# Minibinder design against a Desulfatibacillum archease domain-containing protein

Target sequence: MKKKTEYTLIDHTADYGFTLCAESPEELFANAALALTDLMLGDSPVEPRLKHRIEVEGEDRTDLMVNWLREILFLFAGEGEAFSHAEVETAEESFLCATVYTEAYDPEKHEILEEIKAVTYHQARVEQTDGGWECQVICDV

Starting minibinder sequence: SRRRRRREEEDEGLSPEERRLKRELRRLEFLYDMFTDSYRHGIHDGYSEAELERYADKIVELGREIEETERELAAAQ

Co-folded model of the target and the binder:
């Protein structure tokens, strides 16, 4: 069963990406990876067949988010592994540690809705709000 | 679709090993093309020199896997 998250698609002229909210930074980062994958693979099911421990650093939470999502994209494009979900153990201001679950990309199973070529710093943000946490991410397609 | 129908016609009469190798080759070629596109966009999007080197290394690795798979397919034919 595919993990789901709520996000708002950004699809205006030259901007493609999403915004989303979560109650904690750990949830925000896990859900951001789901949103990125949903933009790329849509409803294609991804089974959690493989797992990886991943540590990511950043200069601040926004940089951390971009580096985190670039790692998810690297797993897909570079290692040929589709992202299923993540268990984010900690998401501090400059450091993230997570267990990431994937399966091998199979073109007979995984339909590409959009080839995301890069995760950008353009208008990227991670902010704490009264209701929790919010992010915005813009990608190149 | 025409792409799927054409591929099925090209695979007719192939051994199971030949079909497996052709499927793997198509998979590797897709990943190679997608990753090289990501590399070019990473230059424009300000990826660090270290990250771009990481991408370049994987592109070389994928290229070697393609060449090896092509050799295996030729040997299986």
């Amino acid at each position: 069963m595919k993990k789901k998250t709520e996000y708002t698609l950004i699809d205006h002229t030259a901007d493609y990406g999403f915004t989303l909210c979560a109650e904690s930074p750990e949830e925000l980062f896990a859900n951001a990876a789901l949103a990125l994958t949903d933009l790329m693979l849509g409803d294609s099911p991804v089974e959690p067949r493989l797992k990886h421990r991943i540590e990511v650093e950043g200069e601040d939470r926004t940089d951390l988010m971009v580096n985190w999502l670039r790692e998810i994209l690297f797993l897909f494009a570079g290692e040929g592994e589709a992202f299923s979900h993540a268990e984010v153990e900690t998401a501090e201001e400059s450091f993230l540690c997570a267990t990431v679950y994937t399966e091998a990309y199979d073109p007979e199973k995984h339909e590409i809705l959009e080839e995301i070529k890069a995760v950008t710093y353009h208008q990227a943000r991670v902010e704490q709000t009264d209701g929790g946490w919010e992010c915005q991410v813009i990608c190149d397609v | 679709s025409r792409r799927r129908r054409r591929r099925e016609e090209e695979d007719e009469g192939l051994s199971p090993e030949e079909r497996r190798l052709k499927r793997e080759l198509r998979r590797l070629e897709f990943l190679y093309d997608m990753f090289t596109d990501s590399y070019r966009h990473g230059i424009h999007d300000g990826y660090s020199e270290a990250e771009l080197e990481r991408y370049a290394d994987k592109i070389v690795e994928l290229g070697r896997e393609i060449e090896e798979t092509e050799r295996e397919l030729a040997a299986a034919q």

All structures and binding effects described here were predicted by computation, not measured in the laboratory.

## Trial 1: F30Y/K58F

F30Y/K58F made a far poorer predicted binder than the starting design, the initial baseline. In the binder, Phe30 on helix 2 had rested against target Tyr105 and Ile112, while Lys58 on helix 3 lay along target Phe74, Gly78 and Glu79, forming a salt bridge with the last. The variant could not be placed reliably on the target. Losing the charge pair may have contributed, but the edits were not tested separately.

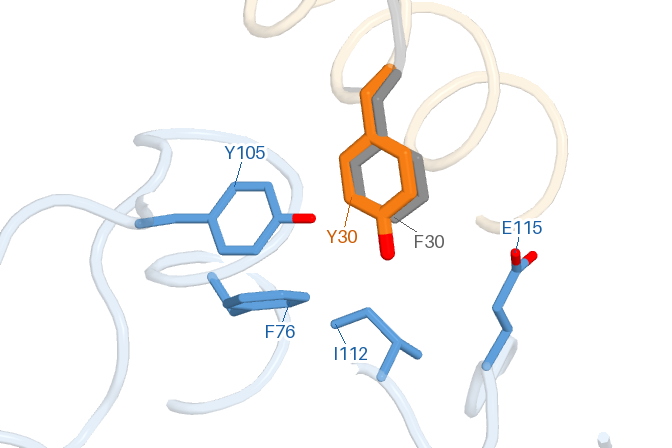
F30Y overlaid on the earlier pose near target Tyr105 and Ile112, with the old side chain gray, the new one orange and target residues blue. Each close-up shows one of several predicted models, with close polar atoms joined by dashes; some don't hold up in repeat predictions, and the text doesn't count them.

## Trial 2: H41Y

H41Y was predicted to be neutral, and the baseline stayed. Binder His41, on helix 2, touched target Lys117. The larger tyrosine also reached target Asp140, without any evident benefit.

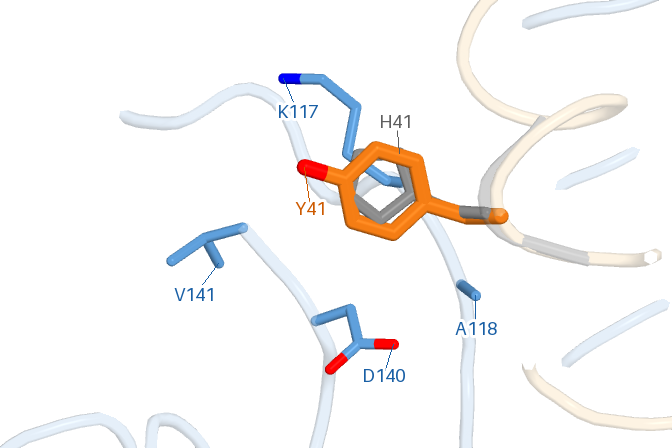
H41Y beside target Lys117, Ala118 and Asp140.

## Trial 3: F30N/L62R

F30N/L62R ranked higher and became the baseline. Binder Asn30 gave up the phenylalanine's contact with target Ile112 but stayed against target Tyr105 and hydrogen-bonded to it. On helix 3, binder Leu62 had only grazed target Ala77 and Gly78, whereas the longer arginine donated a hydrogen bond to the Gly78 backbone.

Nearby, binder Arg26 gained a salt bridge to target Glu108, binder Arg27 met target Pro107, and binder Met34 exchanged target Ala77 for Ile112. Either new hydrogen bond could have helped, so neither edit can take the credit alone.

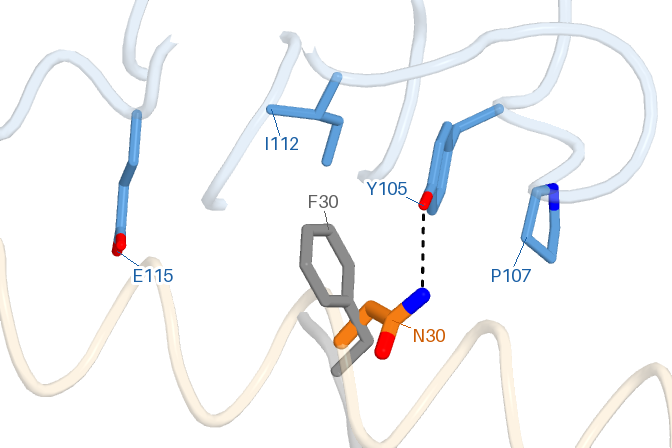
F30N beside target Tyr105, Pro107 and Ile112.

## Trial 4: F35Y/S38G

With F35Y/S38G, the modelled interaction became much weaker. On helix 2, binder Phe35 had covered target Phe74, Ala77 and Gly78, and binder Ser38 had hydrogen-bonded to the backbone of target Lys117. The binder now adopted a different pose, with its Tyr35 against target Arg70 and its Gly38 making no lasting contact. Glycine lacks serine's hydroxyl and tends to destabilize helices, but either edit could have caused the shift.

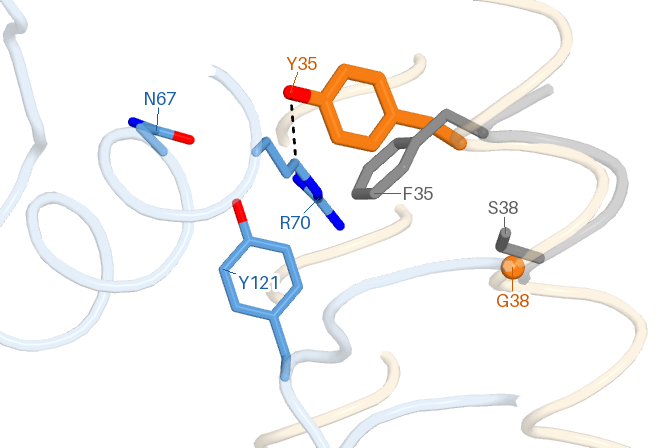
F35Y/S38G near target Asn67, Arg70 and Tyr121, with the old binder overlaid on the new pose.

## Trial 5: L31V

L31V was predicted to bind worse. Binder Leu31, on helix 2, sat against target Ala77, Gly80 and Tyr105, and valine reached only the last two. The shorter, β-branched side chain probably filled this spot less well. A hydrogen bond gained between binder Tyr47 and the backbone of target Val119 did not compensate.

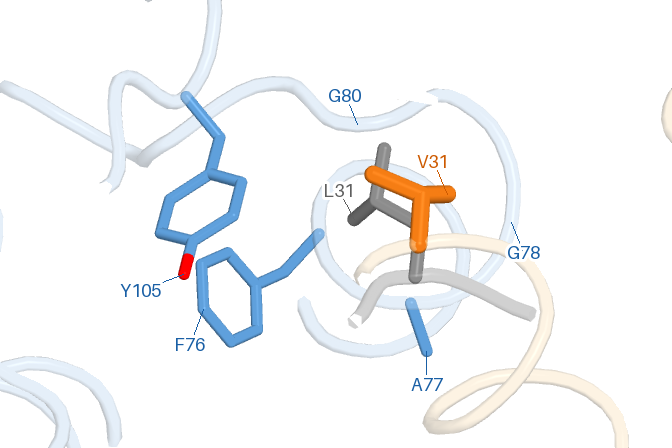
L31V beside target Ala77, Gly80 and Tyr105.

## Trial 6: H41Y

H41Y, now made alongside F30N/L62R, was predicted to be beneficial and joined the baseline. Histidine and tyrosine both touched target Lys117 and Asp140 here. The larger ring may have covered them better, but the contacts do not explain why the outcome differed from trial 2.

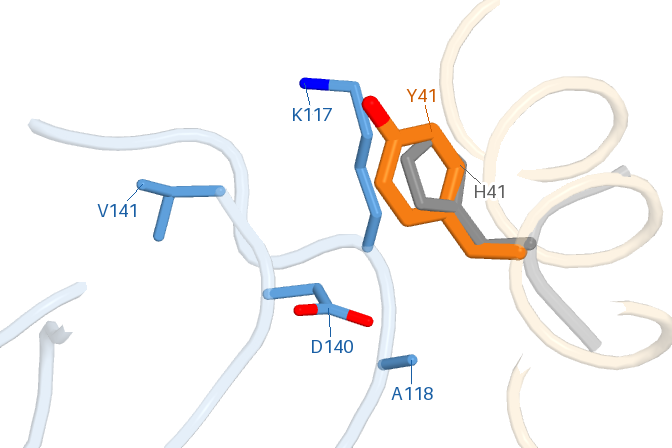
H41Y near target Lys117, Asp140 and Val141.

## Trial 7: D33G/Y55A

D33G/Y55A ranked far lower. Binder Asp33, on helix 2, had only brushed target Glu115, while binder Tyr55, on helix 3, leaned on target Phe74. No dependable pose emerged for the variant. Removing the aromatic contact, loosening the helix with glycine, or both could have been responsible.

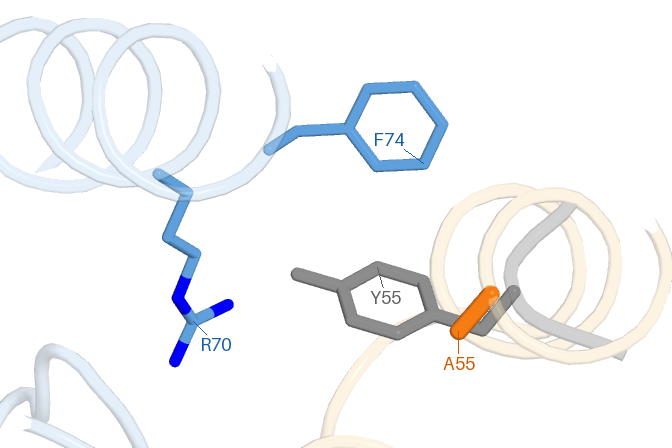
Y55A overlaid on the earlier pose near target Arg70 and Phe74.

## Trial 8: R54H

R54H was predicted to be strongly deleterious. Binder Arg54, on helix 3, both formed a salt bridge with target Glu71 and lay against target Phe74. With histidine, the binder's placement became uncertain. Being shorter and mostly uncharged, histidine could probably not fill both roles.

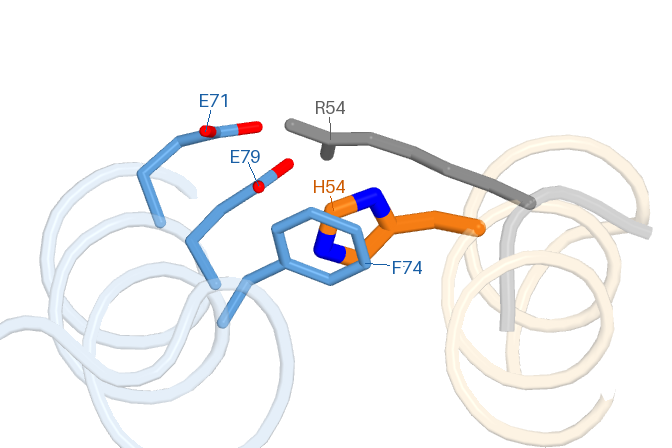
R54H overlaid on the earlier pose near target Glu71 and Phe74.

## Trial 9: F35Y

F35Y on its own was predicted to bind far worse. No convincing complex was found, so this edit was damaging even without S38G. The added hydroxyl may have crowded target Phe74, Ala77 and Gly78, where binder Phe35 had sat, or been buried without a hydrogen-bond partner.

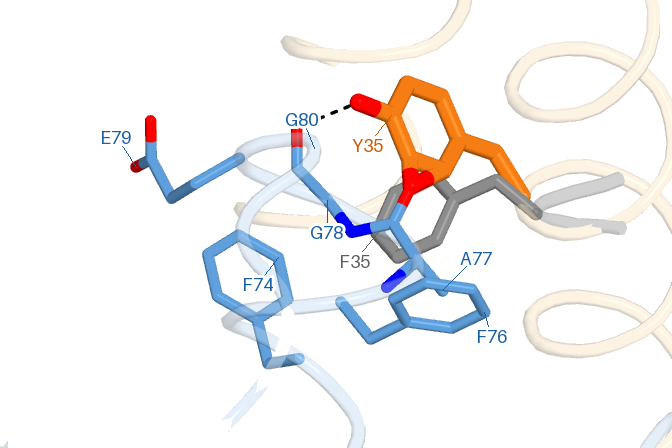
F35Y beside target Phe74, Ala77 and Gly78.

## Trial 10: R54M

R54M greatly weakened the modelled interaction, leaving the pose unresolved. Methionine is long and flexible enough that it might lie against target Phe74, but it cannot form a salt bridge with target Glu71. Together with R54H, this suggested that the positive charge at binder position 54 mattered.

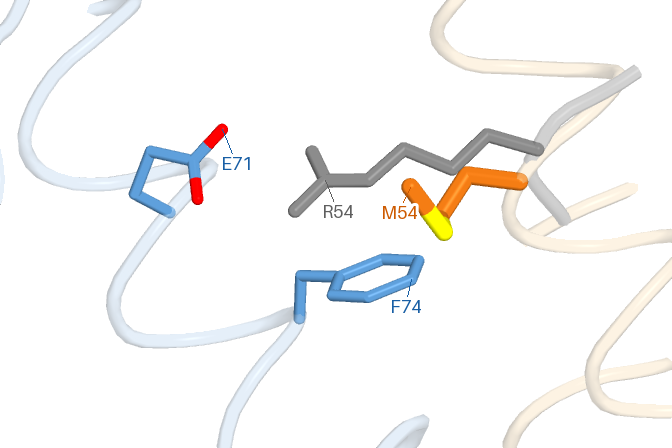
R54M overlaid on the earlier pose near target Glu71 and Phe74.

## Trial 11: R7E

R7E ranked about level with the baseline and was not kept. Binder Arg7, on helix 1, only skimmed target Glu108, and the glutamate had no persistent contact. Binder Arg23 gained a salt bridge to that same Glu108. Position 7 was probably too peripheral for a charge reversal to matter.

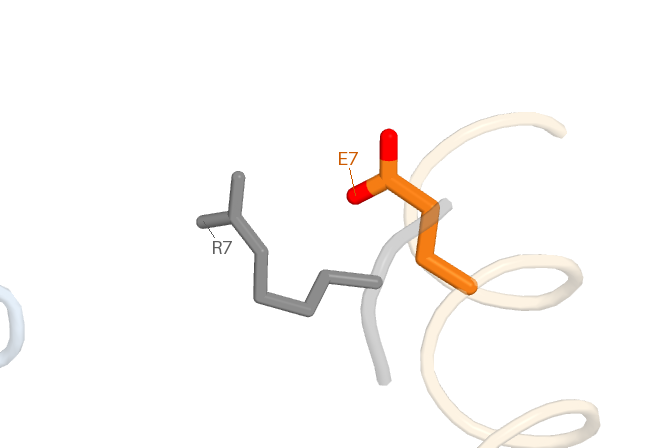
R7E with the old binder overlaid on the new pose and no target residue close enough to draw.

## Trial 12: M34R

M34R gave a much poorer predicted binder. Binder Met34, on helix 2, nestled against target Phe76, Ile112 and Glu115, whereas the arginine variant had no trustworthy pose. Despite the nearby glutamate, placing a charged group against two hydrophobic side chains was probably too costly.

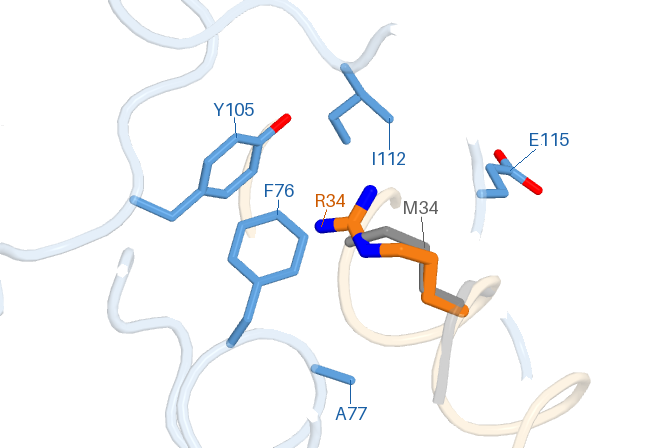
M34R beside target Phe76, Ile112 and Glu115.

## Trial 13: L31W

For L31W, predicted binding was far worse, and no clear binding mode remained. Tryptophan's rigid double ring was probably too bulky for the space that binder Leu31 occupied among target Ala77, Gly80 and Tyr105.

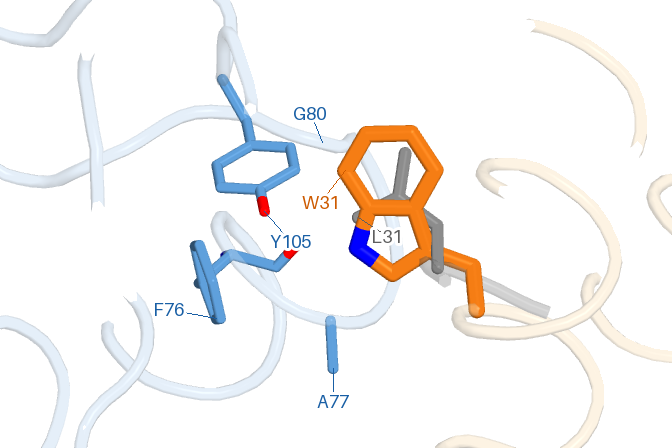
L31W beside target Phe76, Ala77, Gly80 and Tyr105.

## Trial 14: Y41F

Y41F left the modelled interaction essentially unchanged, and the baseline kept Tyr41. Phenylalanine made the same contacts with target Lys117 and Asp140, suggesting that the ring mattered more than the hydroxyl.

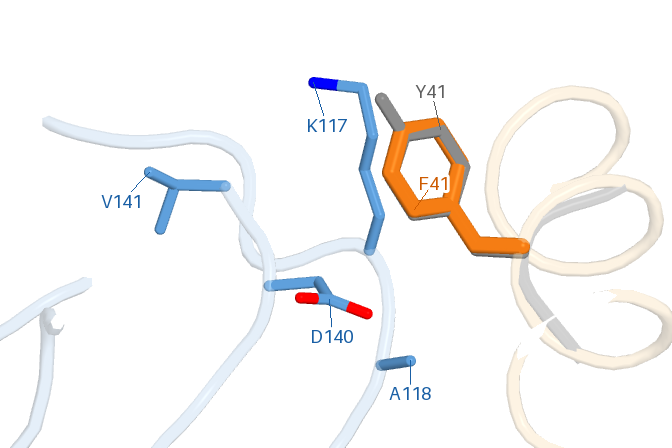
Y41F beside target Lys117, Ala118 and Asp140.

## Trial 15: R27D

R27D ranked far below the baseline. Binder Arg27, on helix 2, hydrogen-bonded to the backbone of target Gly80 and Tyr105 and lay against Tyr105 and Pro107. The aspartate variant could not be positioned with confidence. Aspartate is short and cannot donate hydrogen bonds to backbone carbonyls, and its charge may have been repelled by this acidic region.

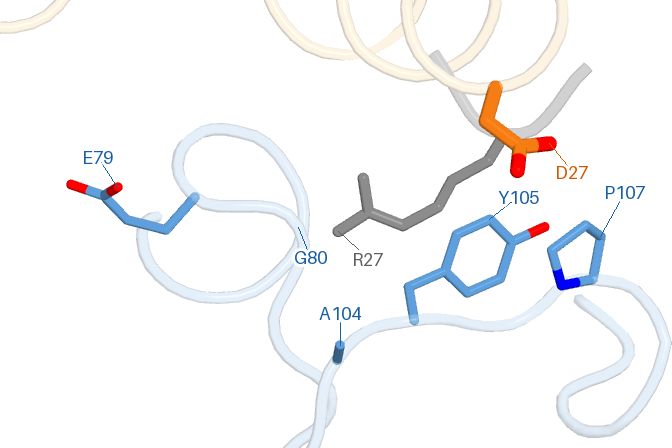
R27D beside target Gly80, Tyr105 and Pro107.

## Trial 16: R26Y

R26Y was predicted to be neutral and was not carried forward. On helix 2, the salt bridge from binder Arg26 to target Glu108 gave way to a tyrosine contact with target Pro107. Binder Arg23 paired with Glu108 instead, which may have offset the loss.

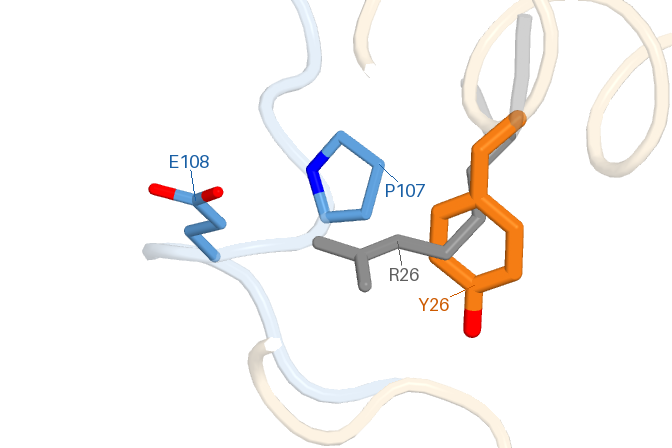
R26Y beside target Pro107 and Glu108.

## Trial 17: L31F

L31F made the modelled interaction much weaker, with no reliable pose. Like tryptophan, phenylalanine probably overfilled the space by target Ala77, Gly80 and Tyr105. Since valine also ranked lower, binder position 31 appeared to need leucine's size and shape.

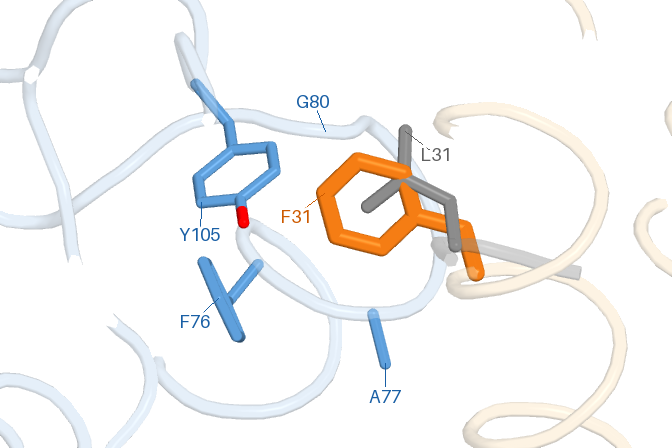
L31F beside target Phe76, Ala77, Gly80 and Tyr105.

## Trial 18: F35L

F35L was predicted to bind far better and became the baseline. Binder Leu35 kept the contacts with target Ala77 and Gly78 but no longer touched target Phe74. Binder Leu31 gained target Phe76, and binder Met34 traded target Ile112 for Ala77. The smaller side chain may have let helix 2 seat better against the target helix, which would also fit the poor result with the larger tyrosine.

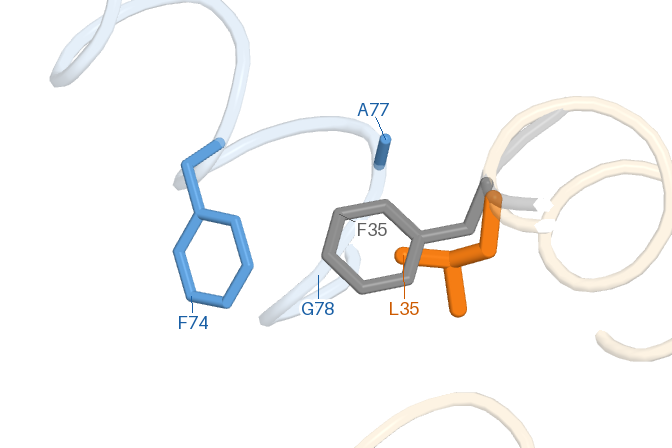
F35L beside target Phe74, Ala77 and Gly78.

## Trial 19: N30K/E49R

N30K/E49R ranked about the same, so the baseline stood. Binder Lys30 lost the hydrogen bond to target Tyr105 but still touched it, reached target Ile112 and formed a salt bridge with target Glu115. Binder position 49, on helix 3, made no sustained contact before or after.

Elsewhere, binder Arg62 gained a hydrogen bond to the backbone of target Ala77. Binder Arg26 lost target Pro107, and binder Met34 lost target Ala77 and Glu115. These gains and losses may have cancelled.

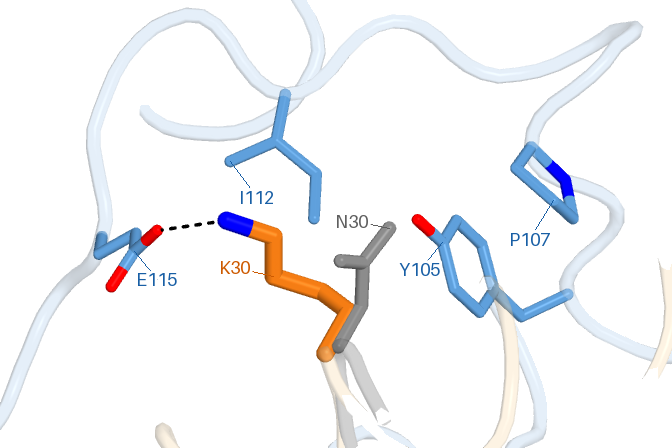
N30K beside target Tyr105, Ile112 and Glu115.

## Final design

The best design came from trial 18 and carried F30N/F35L/H41Y/L62R. It ranked far higher than the starting design, and its interface was predicted with confidence.

Final sequence: SRRRRRREEEDEGLSPEERRLKRELRRLENLYDMLTDSYRYGIHDGYSEAELERYADKIVERGREIEETERELAAAQ

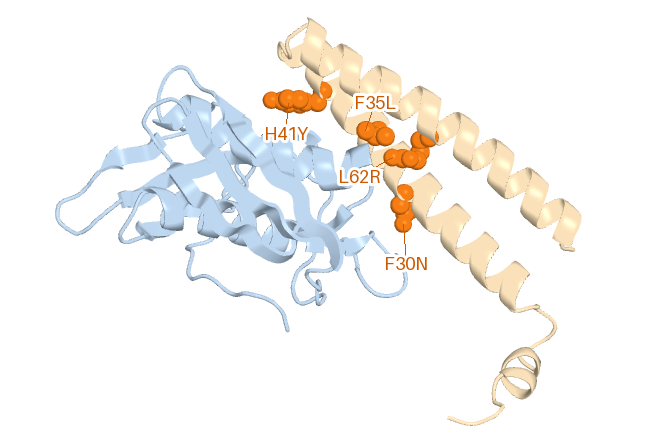
The final complex, with the target pale blue, the binder pale orange and side chains that differ from the start as orange spheres.

## What the predictions favor

The predictions favor a nonpolar core of well-matched side chains on binder helix 2. Binder Leu31, Met34 and Leu35 together cover target Phe76, Ala77, Gly78, Gly80 and Tyr105. Avoid aromatic rings at 31 and 35, valine at 31 and arginine at 34.

Around that core, they favor arginine at binder position 27 for the backbone of target Gly80 and Tyr105, and at 54 for target Glu71 and Phe74. Every replacement tried at these positions ranked far lower. Tyrosine or phenylalanine suits binder position 41, near target Asp140.

Binder Ser38, Tyr55 and Lys58 are worth keeping, although each was changed only in a pair, and binder Asn30 and Arg62 were likewise favored only together. Binder positions 7 and 26 appear tolerant, as do 30 and 49 when changed jointly. Overall, the predictions reward a close fit in the core more than added bulk or extra contacts.